The target is the quinol monooxygenase YgiN, from Actinomycetes.

Target sequence: MTVDRGQWTLLEAQPGKGDVLAEFLRECHGLAASETGTVAWLALRLSETTFGLLATFQGEPARRVHLAGAIPAGIAHAAGELLAGEPDSRPVDILGAT

Starting binder sequence: RRRRERESRRARREARRELFRIVKRMKKQMKEQIRELERRNSGGGDDSEEDDAEYQIKYLKFFLDFLERLEELLQQ

In silico complex, binder last:
Amino acid sequence: MTVDRGQWTLLEAQPGKGDVLAEFLRECHGLAASETGTVAWLALRLSETTFGLLATFQGEPARRVHLAGAIPAGIAHAAGELLAGEPDSRPVDILGAT
Amino acid sequence: RRRRERESRRARREARRELFRIVKRMKKQMKEQIRELERRNSGGGDDSEEDDAEYQIKYLKFFLDFLERLEELLQQ
């Protein structure tokens, strides 16, 4: 099956919380590794406080399962403790993956 | 170089401790919120507000499960 769907999310940490958010995302990666429908889950540190997440899927049904899962829920609820604002998340098409 | 690696490991340990405290606080808050929603919902009503409360309870229990798993990982 082709990896052709993804979810791209931008996260901005509260001032001074960049390292805490980094640790949170490292633990989220441990949970993402057990999600059978998520082919890749990448957490990227773009600066001291700005992070990107890319999750990839084989088809739309797998993406919907991930979006209903614990990791997006956990990030949304962590917003008050760790994030400067709401996560900026959007679906994307994957044009090529190896 | 060794100083930067030492400082990075120290910073990471401090961040993990802070995260652990935050996770415990969020767990406590979620349990209290679930308990309050369950108390309100126990009136046996079938209003649309009761349906919303049941949806919220399911969502919060799902998030609490995530926090419990995260707490376990942080204790390792």

Every structure and binding outcome discussed here is computed rather than measured.

## Step 1: Two arginines

What happens when the binder's first helix takes the mutations R12W and R16H? The result is a poorer predicted binder. Neither it nor the starting design can be placed reliably on the target, so contacts cannot tell us why. The starting design remains the incumbent, the best so far and the basis for the next step.

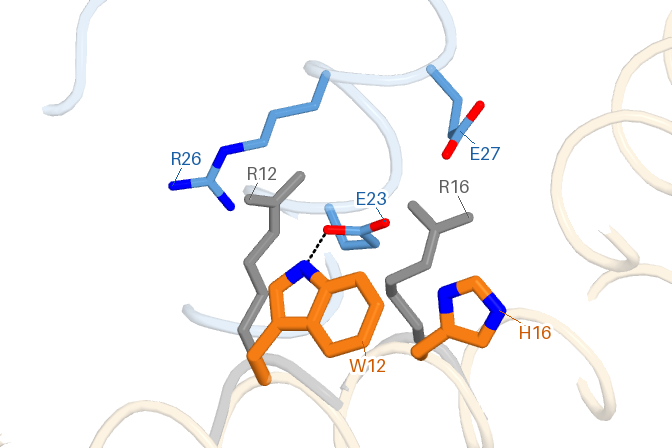
R12W and R16H near target E23, R26 and E27, with old side chains gray, new ones orange and target residues blue. These views use one predicted model apiece and draw its polar contacts as dashes; some don't hold up in repeat predictions, and the text doesn't count them.

## Step 2: Leucine to methionine

How does L70M, alone in the second helix, fare? The calculation favors it, and it becomes the incumbent. The binder now has a credible placement, with M70 resting against target F24 and E27. Methionine is longer and more flexible than leucine, which may help it fit beside the aromatic ring.

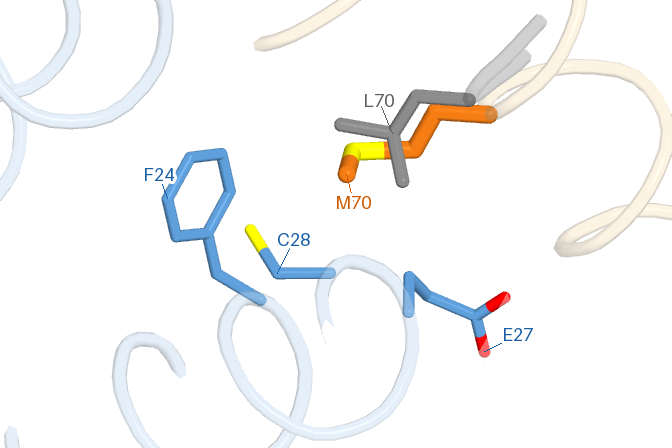
L70M with target F24, E27 and C28.

## Step 3: One mutation in each helix

What should we expect from R25S with F66I? This pair is disfavored by the calculation and dropped. In the incumbent, binder R25 forms a salt bridge with target E81, while binder F66 lies against target L31, A70, I71 and G74. With both replaced, the placement becomes uncertain. Losing either the charge pair or the broad ring could be responsible.

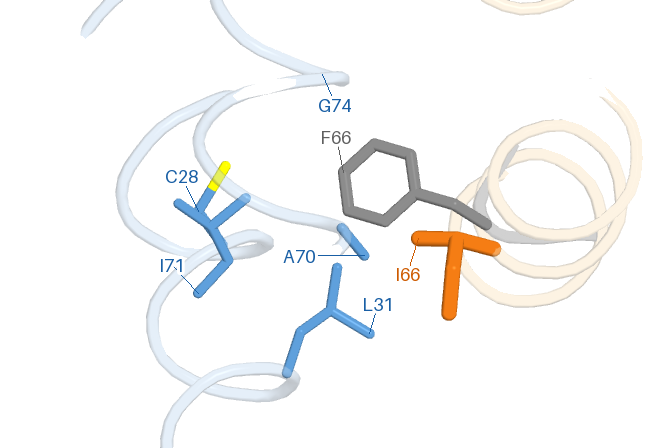
F66I with target C28, L31, A70, I71 and G74.

## Step 4: Along the first helix

Where do R12D, I22L and Q29R take us? They give a design expected to bind more weakly, so the incumbent stays. Binder R12 had paired with target E23, and binder I22 and, marginally, Q29 had met target E81. The variant has no dependable placement. An aspartate facing the acidic E23 is a plausible culprit, though the mutations are not separated.

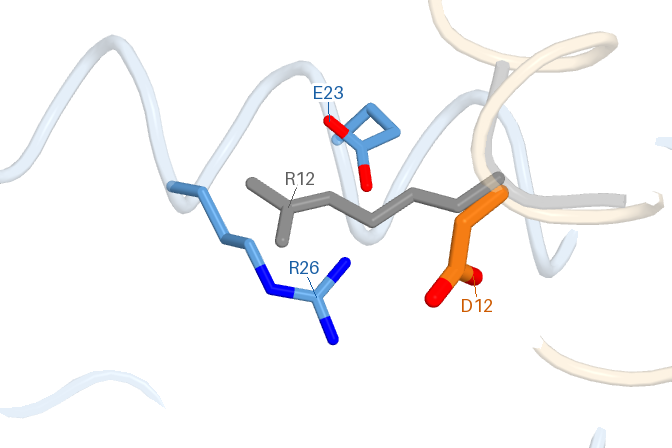
R12D with target E23 and R26.

## Step 5: Two smaller side chains

Suppose we make F62L and R69K: which way does the prediction move? We get a better predicted binder and keep both. Binder F62 touched target G69 and A70, whereas L62 meets only A70, and K69 just grazes target L31, where R69 made fuller contact. Meanwhile, binder L73 gains contact with target E27 and G30. Smaller side chains may let the second helix settle more closely.

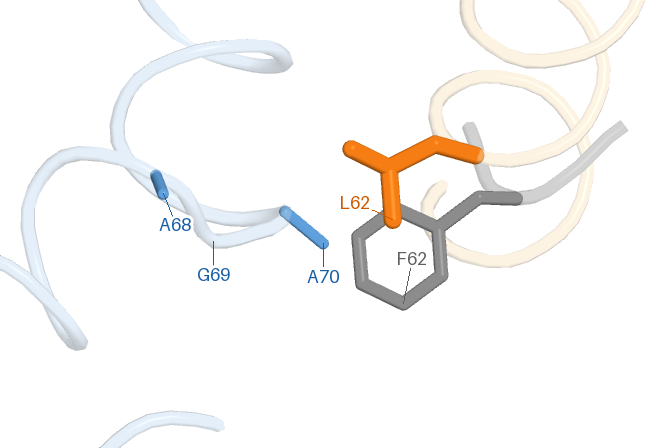
F62L with target A68, G69 and A70.

## Step 6: Positions 11 and 26

What do A11R and M26L do together? They are favored by the calculation, and both join the incumbent. Binder A11 scarcely reached target D19, but R11 forms salt bridges with target D19 and E48, despite the nearby positive charge of target R45. Binder L26 also sits more fully against target E81 than M26 did. Either change could contribute.

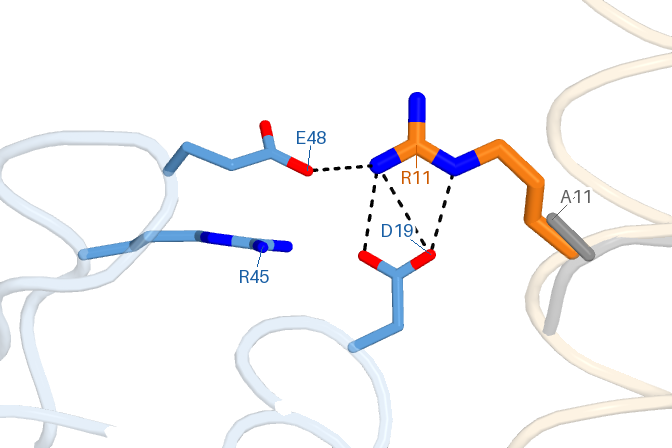
A11R with target D19, R45 and E48.

## Step 7: Three polar replacements

How does the combination of E18D, Y59E and M70S compare? It is expected to be a weaker binder and is set aside. The shorter D18 loses the salt bridge to target K17 and most contact with target V20. Binder E59 only skims target A73 and H77, where the tyrosine had rested. Binder S70 hydrogen bonds to target E27 but gives up target F24.

Binder F66 also loses target I71, and binder L73 loses target G30 and L31. The new hydrogen bond apparently cannot repay such widespread losses.

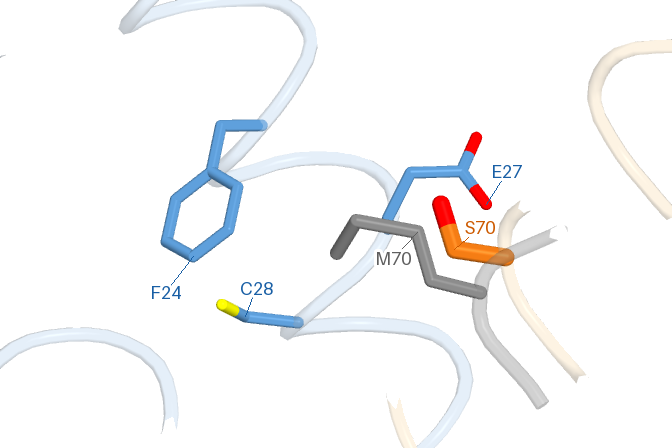
M70S with target F24, E27 and C28.

## Step 8: Positions 66 and 68

What about F66L with E68A? The calculation disfavors the pair, leaving the incumbent in place. Binder L66 retains target L31, A70 and I71 but misses F24, C28 and G74, which the ring reached. Binder L73 also slips away from target E27 and G30. Position 68 has no lasting contact either way, so lost packing is the likelier cause in this design, although F66L is not tested alone.

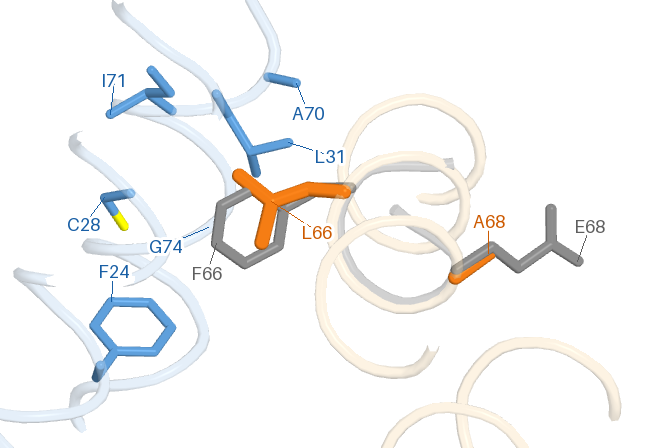
F66L and E68A with target F24, C28, L31, A70, I71 and G74.

## Step 9: Changing charges

How much difference do R11E and R25H make? This is a far poorer predicted binder, and neither mutation is kept. Binder E11 loses the salt bridges to target D19 and E48, while H25 merely brushes target E81, the former partner of R25. Removing charge pairs at both sites probably explains the large drop, and the target's acids may also repel the new glutamate.

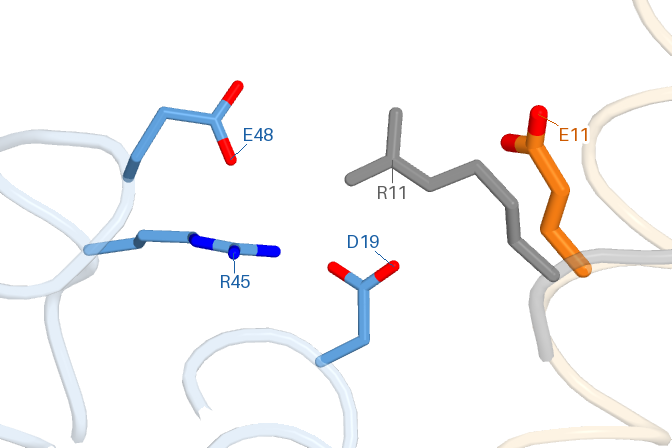
R11E with target D19, R45 and E48.

## Step 10: Proline, methionine and arginine

What would you predict for E7P, L60M and L73R? The design is expected to be a stronger binder, and all three are carried forward. Binder positions 7 and 60 make no consistent target contact. R73 keeps the leucine's contacts with target G30 and L31 and adds a salt bridge to target E27, while binder M70 now reaches target C28. Arginine plausibly suits this spot because it offers both a hydrocarbon stem and a charged tip, though its effect is not isolated.

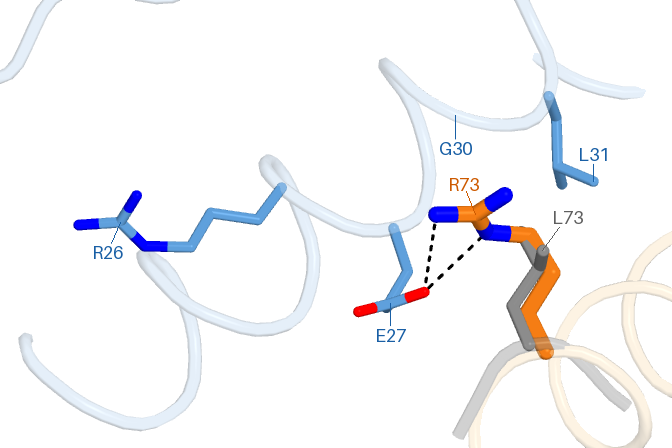
L73R with target R26, E27, G30 and L31.

## Step 11: Two nonpolar replacements

How are R11F and L74V received? The calculation disfavors them, and the incumbent stands. Binder F11 cannot form the salt bridges to target D19 and E48, and only grazes D19. Binder L19 also loses target V20. Since V74 still meets target E27, as L74 did, suspicion falls mainly on the missing arginine.

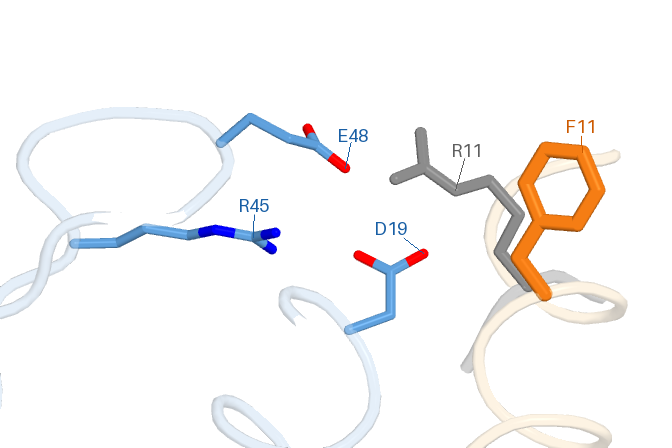
R11F with target D19, R45 and E48.

## Step 12: Two glutamates

What follows from E14L and E72K? Predicted binding is about the same, so neither is adopted. These binder positions have no persistent contact with the target before or after, which probably explains the indifference.

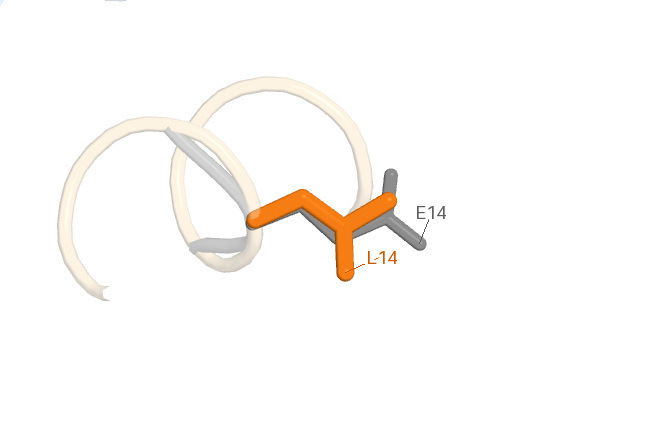
E14L, with no target residue close enough to draw.

## Step 13: Position 62

What if L62F alone restores the original phenylalanine? That makes a poorer predicted binder, and L62 stays. Either side chain touches target G69, A70 and A73, but with the ring, binder Y59 loses target A73, and binder F66 and M70 lose target C28. This single mutation isolates a preference for leucine here. The extra bulk may hold neighboring side chains away from the target.

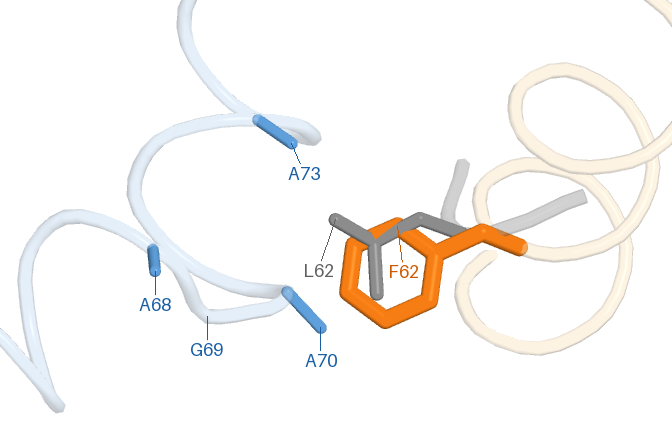
L62F with target A68, G69, A70 and A73.

## Step 14: A charge reversal

What is the effect of E54K in the second helix? The calculation has no clear preference, and the incumbent is retained. Neither glutamate nor lysine engages the target steadily from here, so the charge seems to have no partner to act on.

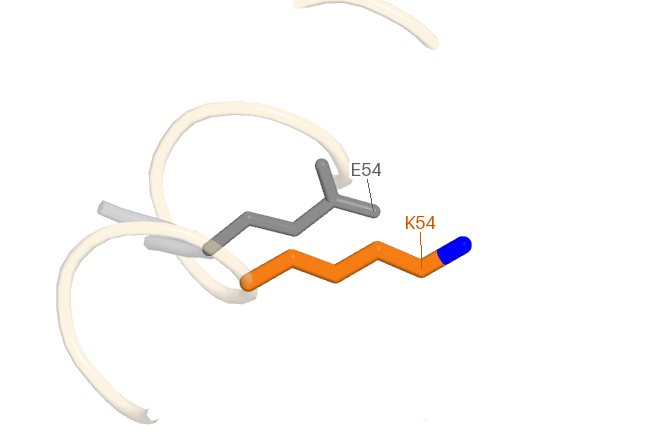
E54K, with no target residue near enough to show.

## Step 15: Positions 43, 58 and 59

Where do G43A, K58R and Y59S leave the design? It is expected to bind about as well as the incumbent, which stays. Binder positions 43 and 58 make no sustained target contact. Position 59 trades the tyrosine's contact with target A73 for a faint touch on target H77, suggesting that this ring is dispensable.

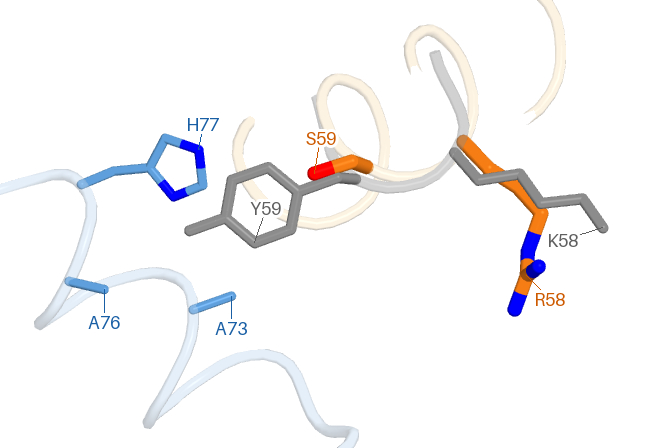
Y59S and K58R with target A73, A76 and H77.

## Step 16: Glutamate to arginine

How does E32R in the first helix compare? It is a comparable predicted binder and is not kept. Neither side chain finds a stable partner on the target. Added positive charge does not appear to help by itself.

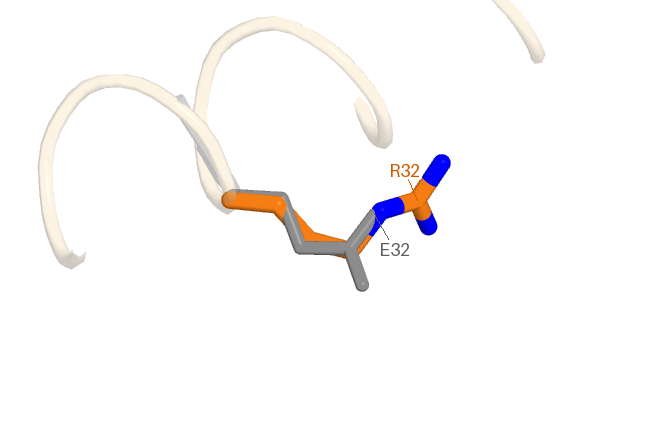
E32R, with no target residue within drawing distance.

## Step 17: Two aromatic residues

What happens when Y59S and F66L come together? Predicted binding is essentially unchanged, and the incumbent remains. Binder L66 keeps only target L31 and A70, binder L62 loses target A73, and binder R73 loses target L31. In return, binder S59 hydrogen bonds to target H77, binder F63 reaches target A78, and R73 lies more fully against target E27.

These gains may offset the losses. F66L was part of a poorer predicted binder in step 8, so its cost seems to depend on the surrounding sequence.

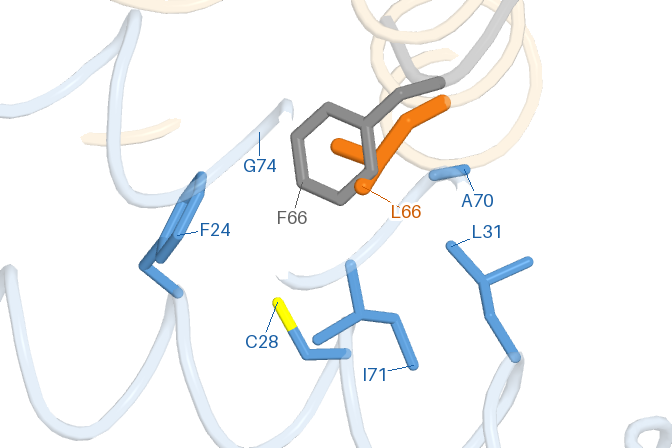
F66L with target F24, C28, L31, A70, I71 and G74.

## What this target wants

The best design is the one from step 10, carrying E7P, A11R, M26L, L60M, F62L, R69K, L70M and L73R. It is a far better predicted binder than the start, and its interface is modelled with confidence.

Final binder sequence: RRRRERPSRRRRREARRELFRIVKRLKKQMKEQIRELERRNSGGGDDSEEDDAEYQIKYMKLFLDFLEKMEERLQQ

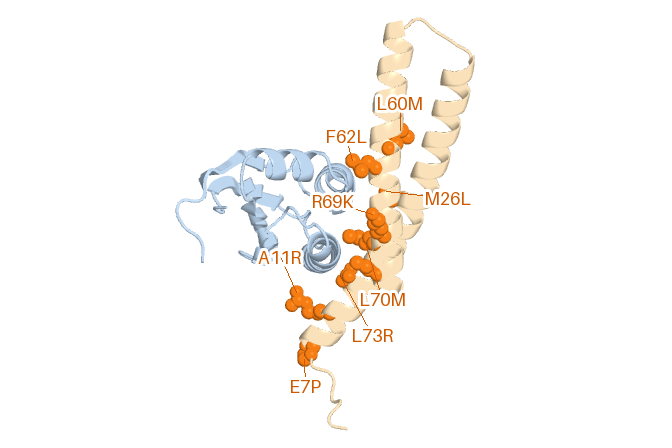
The final complex, with the target pale blue, the binder pale orange and side chains that differ from the start as orange spheres.

On the binder's first helix, the predictions favor long charged side chains facing opposite charges. R11 pairs with target D19 and E48, R12 with target E23, R16 with target E23 and E27, R25 with target E81, and E18 with target K17. Nonpolar residues fill in between: A15 and L19 near target V20, and I22 and L26 against target E81.

On the second helix, they favor hydrophobic side chains of fitting size. M70 lies against target F24, E27 and C28, and L62 against target G69, A70 and A73; both choices are supported by single mutations. F63 meets target G74 and H77, and F66 spans the patch around target F24, L31 and I71. R73 combines nonpolar contact with a salt bridge to target E27.

The predictions argue against replacing the first helix's salt-bridging arginines, especially with acids, though that evidence comes from combined mutations. They also disfavor phenylalanine at binder position 62, and designs with leucine or serine at 70. Phenylalanine is the safer choice at 66, although leucine is tolerated alongside S59. Changing charges away from the interface, at binder positions 14, 32, 54 and 72, brings no predicted gain.